# Mutations in an antibody Fv modelled against a helix-turn-helix regulator

The target is a helix-turn-helix transcriptional regulator from Eubacteriales, or possibly one domain of it.

Target sequence: MFPHIRSLREDRDLTQQQLADYLHISQATYSRYENGEMNIPNLTLKRLALFYNVSIDYLLEEEEDKT

Starting Fv, with each chain numbered sequentially: VH: EVKLEESGGGLVQPGGSMKLSCATSGFTLSDYYIDWVRQSPEKGLEWVAEILDESLKYATYYAESVKGRFTISRDDSKRRVYLQMNTLRAEDTGIYYCTGHEPNQPAFLYWGQGTLVTVSA VL: DVVMTQTPLSLPVSLGNQASISCRSSQSLEEEGVDTFLHWYLQKPGQSPKLLIYKVSNRFSGVPDRFSGSGSGTDFTLKISRVEAEDLGVYFCSQGTLLPETFGSGTKLEIK

All structures and binding outcomes described here are computational predictions, and none comes from an assay.

## Round 1: VH Pro103Leu/VL Gly33Met

In the starting design, the first parent, VH Pro103 in CDR-H3 only grazes target Leu43, while VL Gly33 in CDR-L1 hydrogen bonds to target Arg47 through its backbone. The double mutant is predicted to bind worse and is discarded. No reliable model of its complex emerges, so neither larger side chain can be singled out as the cause.

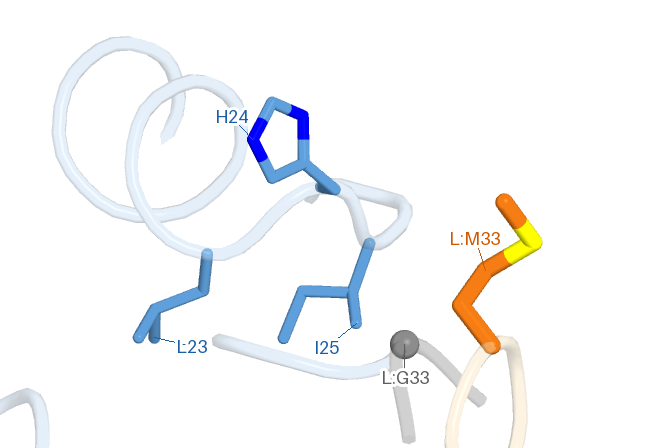
VL Gly33Met is shown near target Leu23, His24 and Ile25, with the old residue in gray, the new one in orange and the target in blue. Each close-up shows one of several predicted models, with close polar atoms joined by dashes; the text goes by what most predictions agree on, which may be fewer bonds.

## Round 2: VH Leu56Trp/VL Gly96Phe

VH Leu56 in CDR-H2 rests against target Lys46, Ala49 and Leu50, and the backbone of VL Gly96 in CDR-L3 hydrogen bonds to target Asn42. Predicted binding is greatly reduced, and the parent stays. The mutant's placement on the target is uncertain, although one or both rings may be too bulky for their sites.

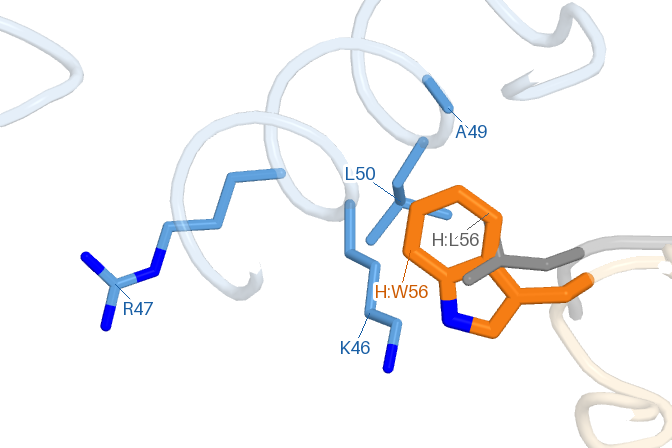
VH Leu56Trp is shown with target Lys46, Arg47, Ala49 and Leu50.

## Round 3: VH Leu52Gln/VL Glu32Ser

VH Leu52 in CDR-H2 lies against target Lys46. VL Glu32 in CDR-L1 contacts target Ile25 and Thr29 and hydrogen bonds to Ser26 and Thr29. The predicted effect is negative, so the pair is dropped. The new contacts cannot be assigned reliably, but serine's shorter reach and the loss of leucine's nonpolar surface are both plausible costs.

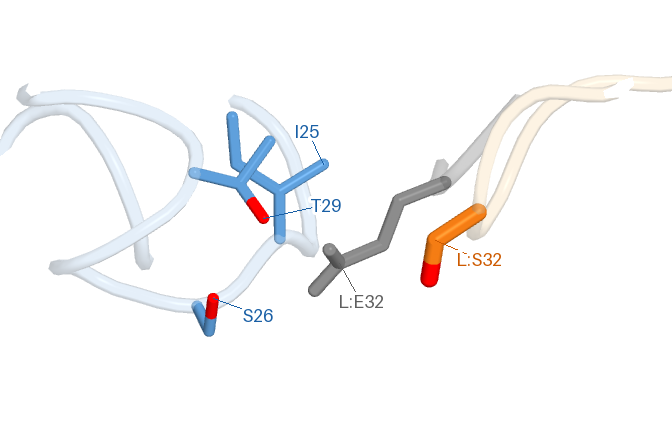
VL Glu32Ser is shown with target Ile25, Ser26 and Thr29.

## Round 4: VH Leu52Ser/VL Leu99Lys

Two leucines become polar residues: VH Leu52, which touches target Lys46, and VL Leu99 in CDR-L3, which touches target Asn42. This variant is predicted to bind far worse and is not kept. Lost nonpolar packing may be responsible, though there is no dependable structure to support that reading.

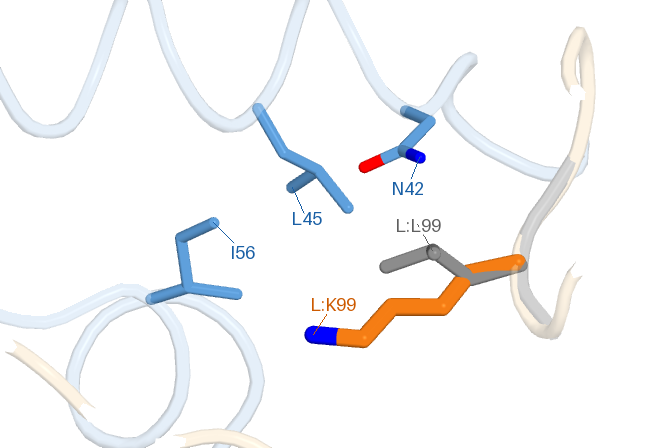
VL Leu99Lys is shown with target Asn42, Leu45 and Ile56.

## Round 5: VL Leu98Tyr

VL Leu98 in CDR-L3 makes only glancing contact with the target stretch from Asn39 to Asn42. Predicted binding is greatly improved, and the mutant becomes the parent. The tyrosine lies along target loop residues Asn39, Ile40 and Pro41, while VL Glu31 gains packing and a hydrogen bond with target Tyr33. The broad ring probably fills space that leucine leaves open, and it may also help seat the neighboring CDR-L1.

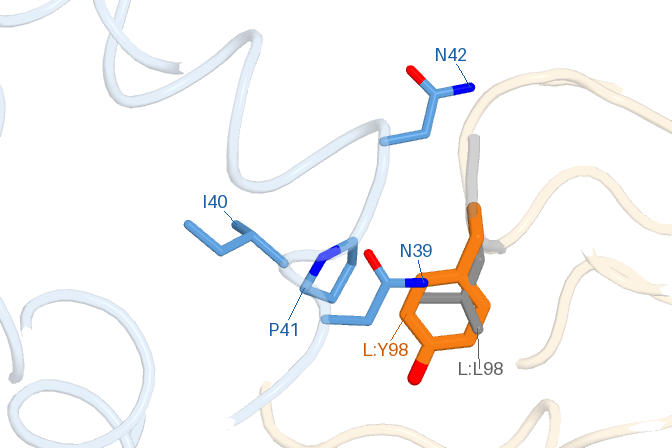
VL Leu98Tyr is shown with target Asn39, Ile40, Pro41 and Asn42.

## Round 6: VH Tyr33Trp/VH Leu56Tyr

VH Tyr33 in CDR-H1 contacts target Lys46, and VH Leu56 contacts Lys46, Ala49 and Leu50 on the same target helix. The pair is predicted to be beneficial and is carried forward.

VH Trp33 spans target Leu43 and Lys46, and VH Tyr56 covers target Lys46 and Leu50. VH Lys57 and VH Pro106 now reach target Leu50 and Leu43, respectively, and VH Lys67 forms a salt bridge with target Asp57. Meanwhile, VL Gly33 loses its bond to target Arg47, and VL Val34 loses contact with target Leu43. The rings likely suit the helix's leucines and the aliphatic stem of its lysine, but their separate contributions are unknown.

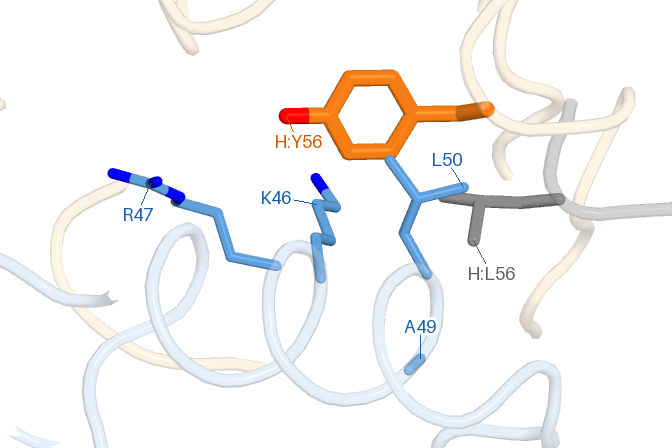
VH Leu56Tyr is shown with target Lys46, Arg47, Ala49 and Leu50.

## Round 7: VH Tyr56Leu/VL Leu99His

In the parent, VH Tyr56 covers target Lys46 and Leu50, and VL Leu99 meets target Asn42. The predicted effect is strongly negative, and the parent is retained. VL His99 still meets Asn42, but VH Leu56 keeps only Leu50. The VL Gly96 bond to target Asn42 and the VH Pro106 contact with target Leu43 disappear. Thinner coverage of the helix and a disturbed CDR-L3 could both contribute.

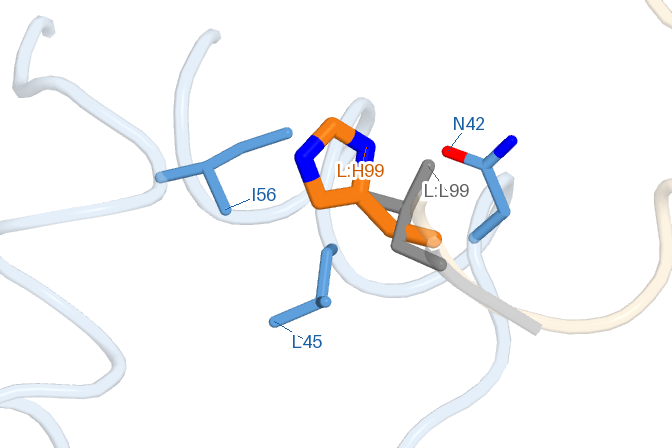
VL Leu99His is shown with target Asn42, Leu45 and Ile56.

## Round 8: VL Tyr98Asn

VL Tyr98 lies along target Asn39, Ile40 and Pro41. The asparagine variant is predicted to bind worse, so tyrosine stays. The small amide only brushes the loop, and VL Glu31 loses its contacts with target Tyr33. This mirrors round 5 and suggests that polarity cannot replace the ring's surface.

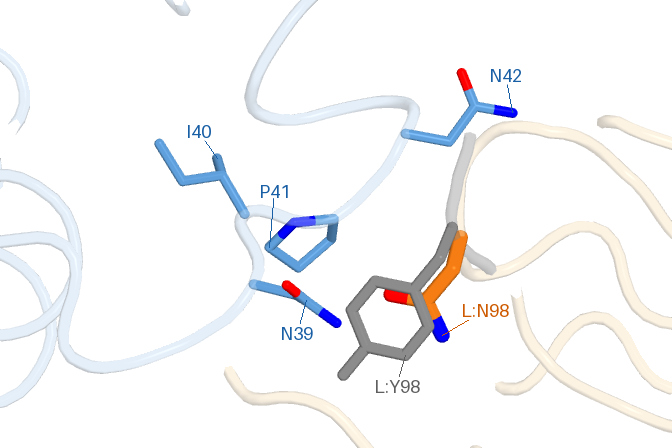
VL Tyr98Asn is shown with target Asn39, Ile40, Pro41 and Asn42.

## Round 9: VH Lys57Thr

VH Lys57 in CDR-H2 leans on target Leu50 and hydrogen bonds to target Asn53. Predicted binding is essentially unchanged, and the parent is kept. Threonine loses the hydrogen bond and scarcely reaches Leu50, which implies that these contacts add little.

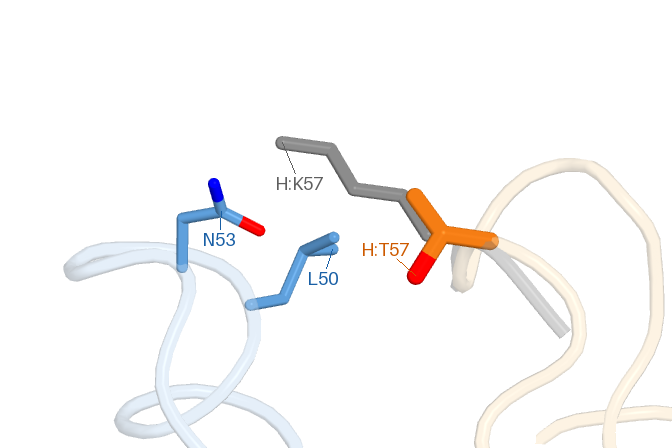
VH Lys57Thr is shown with target Leu50 and Asn53.

## Round 10: VH Leu52Asp/VL Gln27Ala

VH Leu52 rests on target Lys46, and VL Gln27 in CDR-L1 hydrogen bonds to target Asn39. The combination is predicted to be deleterious and is dropped. Aspartate forms a salt bridge with Lys46, but alanine makes no lasting contact, and VL Gly96 loses its bond to target Asn42. Since VH Glu50 already pairs with that lysine, a second acid may not repay the lost packing and hydrogen bonds.

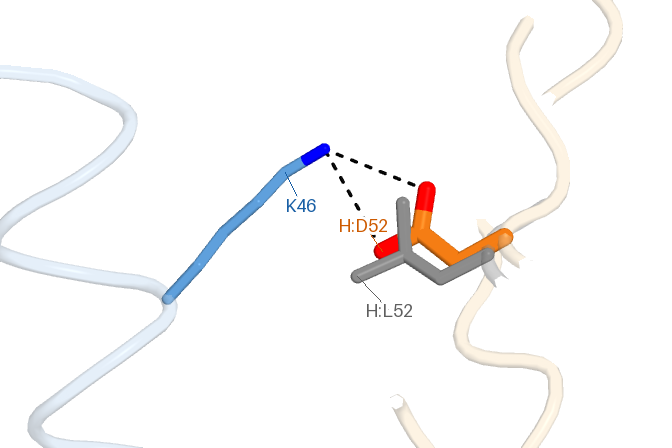
VH Leu52Asp is shown with target Lys46.

## Round 11: VL Glu32Asp

VL Glu32 contacts target Ile25 and Thr29, with hydrogen bonds to Thr29 and the Ser26 backbone. The mutation is predicted to be neutral and is not adopted. Aspartate preserves these contacts and adds a bond to the Ser26 side chain, so a carboxylate of either length appears to serve.

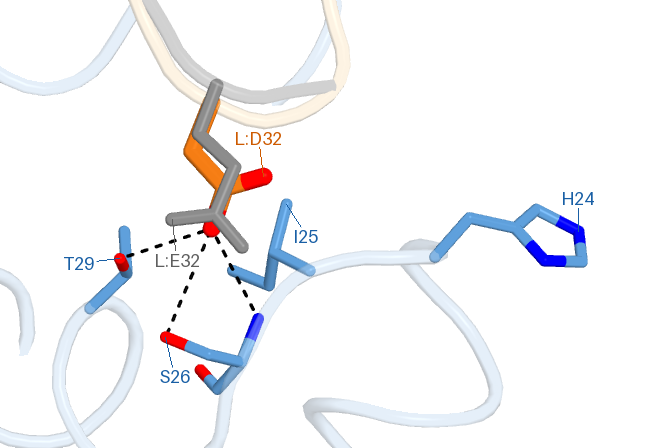
VL Glu32Asp is shown with target His24, Ile25, Ser26 and Thr29.

## Round 12: VL Gly33Arg/VL Leu99Gln

VL Gly33 sits just within reach of target His24 and Ile25, and VL Leu99 contacts target Asn42. Predicted binding is reduced, leaving the parent in place. Arginine bonds to the His24 backbone and touches Ile25, and glutamine still meets Asn42, but VL Glu32 no longer packs against target Thr29. That loss, or the added polarity at VL position 99, may outweigh the new contacts.

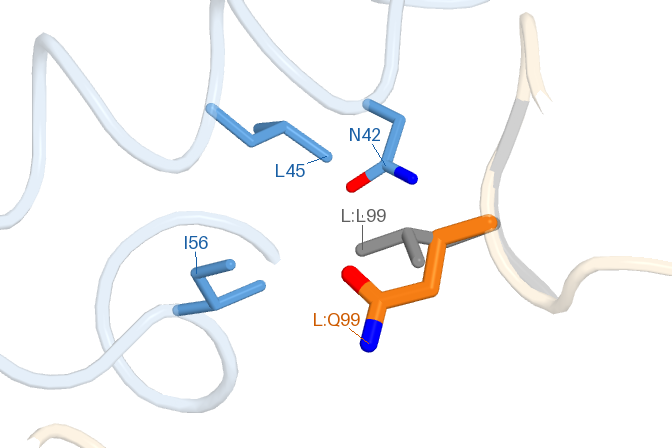
VL Leu99Gln is shown with target Asn42, Leu45 and Ile56.

## Round 13: VH Tyr56Leu/VL Tyr98Leu

Two tyrosines revert to leucine: VH Tyr56, on target Lys46 and Leu50, and VL Tyr98, on target Asn39 to Pro41. The variant is predicted to bind far worse and is discarded. The leucines retain only Leu50 and Asn39, respectively. VH Lys57 also parts from target Leu50, and VL Glu31 from target Tyr33, suggesting that the rings support neighboring contacts as well as their own.

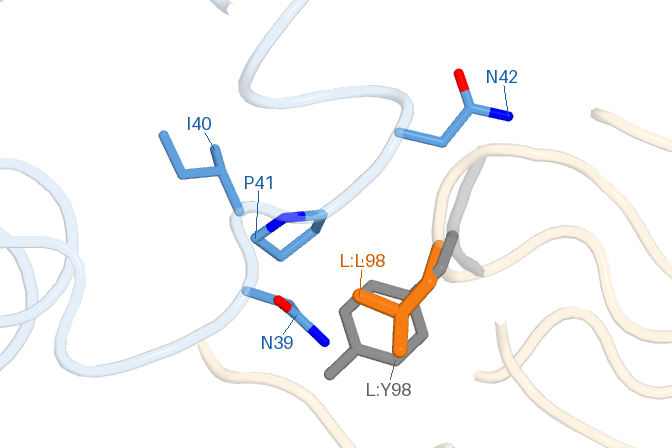
VL Tyr98Leu is shown with target Asn39, Ile40, Pro41 and Asn42.

## Round 14: VH Pro106Trp/VL Glu32Thr

VH Pro106 in CDR-H3 touches target Leu43, while VL Glu32 engages target Ile25, Ser26 and Thr29. The predicted effect is negative, and the parent stays. Tryptophan reaches target Asn42, Leu43 and Lys46, and VL Leu99 gains target Leu45. However, VH Trp33 and VL Phe37 lose target Leu43, VH Tyr61 loses target Lys46, and threonine makes none of the glutamate's hydrogen bonds. The new indole may largely displace existing contacts, while losing the acid probably loosens CDR-L1.

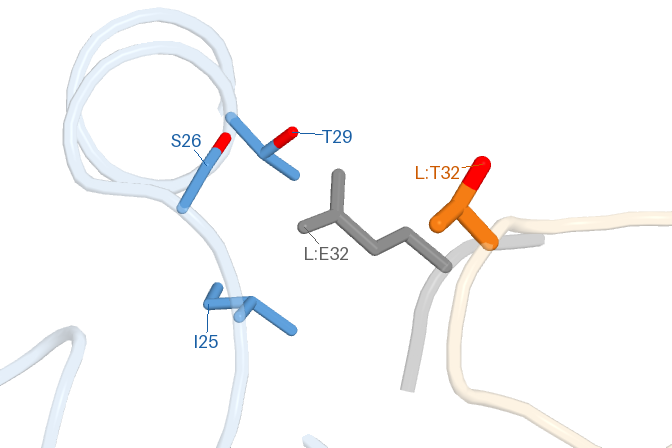
VL Glu32Thr is shown with target Ile25, Ser26 and Thr29.

## Round 15: VH Tyr56Val/VL Leu99Gln

VH Tyr56 spans target Lys46 and Leu50, and VL Leu99 adjoins target Asn42. Predicted binding is sharply reduced, and neither mutation is kept. Valine touches only Leu50, while glutamine stays on Asn42. VL Gly33 regains its bond to target Arg47, but VH Lys57, VH Pro106 and VL Gly96 lose their contacts with target Leu50, Leu43 and Asn42, respectively. As in round 7, changing both positions seems to loosen the hold on this helix.

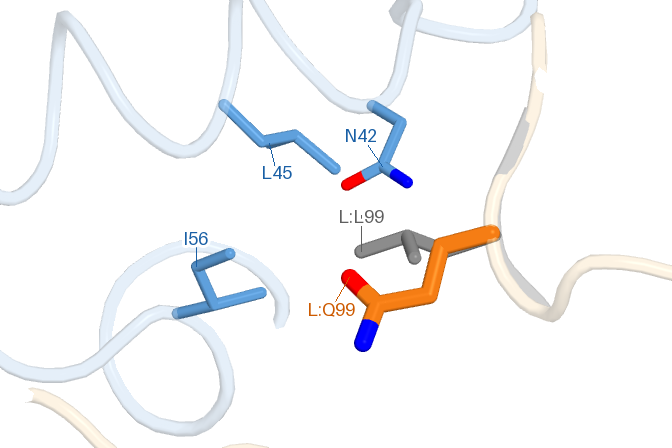
VL Leu99Gln is shown with target Asn42, Leu45 and Ile56.

## Round 16: VH Tyr56Asn/VL Tyr98Asn

VH Tyr56 covers target Lys46 and Leu50, and VL Tyr98 covers target Asn39 to Pro41. The double mutant is predicted to bind worse and is set aside. Both asparagines make only marginal contact, and VL Glu31 again loses target Tyr33, consistent with a need for larger side chains. The contacts do not clearly explain why the penalty is milder than with two leucines.

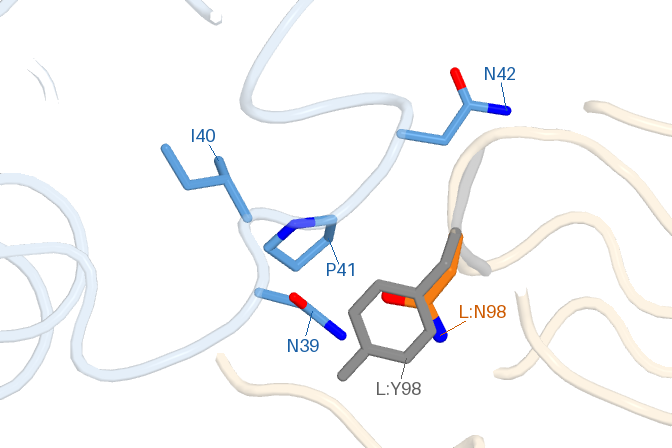
VL Tyr98Asn is shown with target Asn39, Ile40, Pro41 and Asn42.

## Round 17: VH Lys57Arg/VL Gly33Asn

VH Lys57 contacts target Leu50 and Asn53, and VL Gly33 skims target His24 and Ile25. The pair is predicted to be neutral, so the parent remains. Arginine keeps both partners and adds a bond to the Leu50 backbone, while asparagine touches His24 and bonds to its backbone. These extra hydrogen bonds may do little more than replace bonds to water.

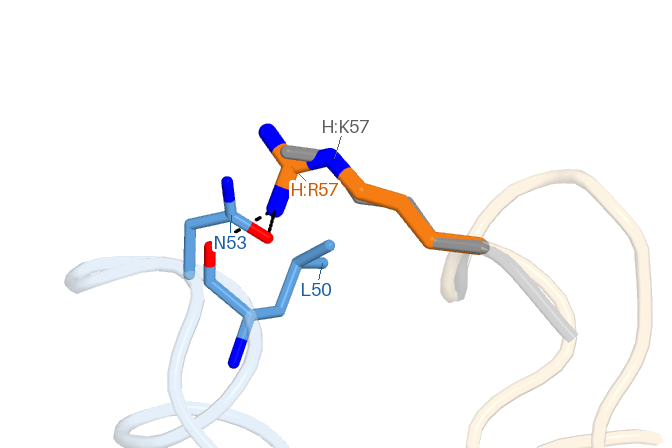
VH Lys57Arg is shown with target Leu50 and Asn53.

## Round 18: VH Glu50Asp/VH His101Gln

VH Glu50 in CDR-H2 forms a salt bridge with target Lys46, whereas VH His101 in CDR-H3 has no persistent target contact. Predicted binding is improved, and both mutations are kept. Aspartate preserves the salt bridge, and glutamine still makes no stable contact. VH Tyr61 trades target Lys46 for target Asp57, and VH Lys57 loses its bond to target Asn53. The contacts offer no clear explanation, though the shorter acid may accommodate the lysine better, or glutamine may act indirectly through CDR-H3.

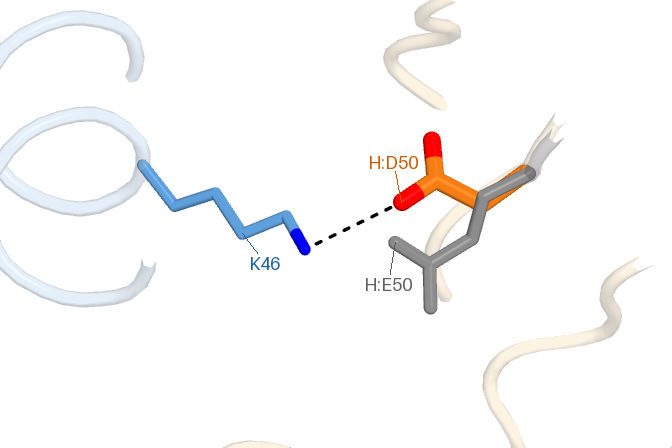
VH Glu50Asp is shown with target Lys46.

## Final design and predicted preferences

The best design carries VH Tyr33Trp/Glu50Asp/Leu56Tyr/His101Gln and VL Leu98Tyr. It is predicted to bind far better than the starting Fv, and its interface is modelled with confidence.

Final sequence: VH: EVKLEESGGGLVQPGGSMKLSCATSGFTLSDYWIDWVRQSPEKGLEWVADILDESYKYATYYAESVKGRFTISRDDSKRRVYLQMNTLRAEDTGIYYCTGQEPNQPAFLYWGQGTLVTVSA VL: DVVMTQTPLSLPVSLGNQASISCRSSQSLEEEGVDTFLHWYLQKPGQSPKLLIYKVSNRFSGVPDRFSGSGSGTDFTLKISRVEAEDLGVYFCSQGTYLPETFGSGTKLEIK

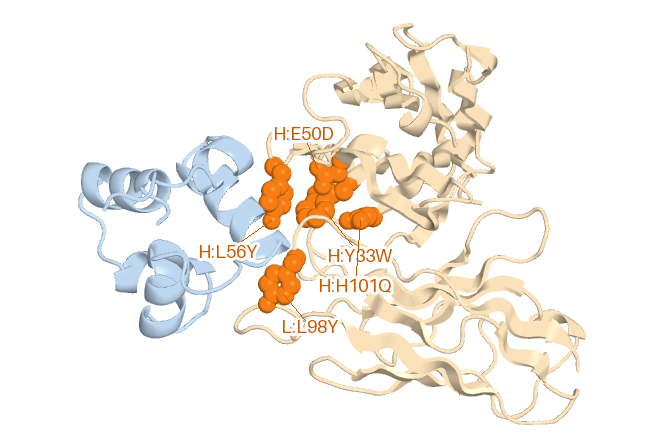
The final complex is shown with the target in pale blue, the Fv in pale orange and the mutated side chains as orange spheres.

The predictions favor aromatic coverage of two adjoining target surfaces. The clearest preference is tyrosine at VL position 98, against the target loop from Asn39 to Pro41. On the following helix, VH Trp33 and VH Tyr56 are favored as a pair over target Leu43, Lys46 and Leu50. That lysine is also flanked by nonpolar VH Leu52 and paired with an acid at VH position 50, where aspartate is preferred in combination with VH Gln101.

Polar anchors complete the modelled interface: glutamate or aspartate at VL position 32 for target Ser26 and Thr29, VL Glu31 for target Tyr33, and VH Lys67 for target Asp57. The backbones of VL Gly96 and VL Thr97 hold target Asn42, with VL Leu99 alongside.

The predictions disfavor smaller replacements for the tyrosines at VL 98 and VH 56. On the evidence of paired mutations only, they also disfavor polar residues at VH 52 and VL 99, small neutral residues at VL 32, and bulky rings at VL 96 and VH 106. VH position 57 tolerates change, and extra hydrogen bonds there or at VL position 33 bring no predicted gain in the combinations tried.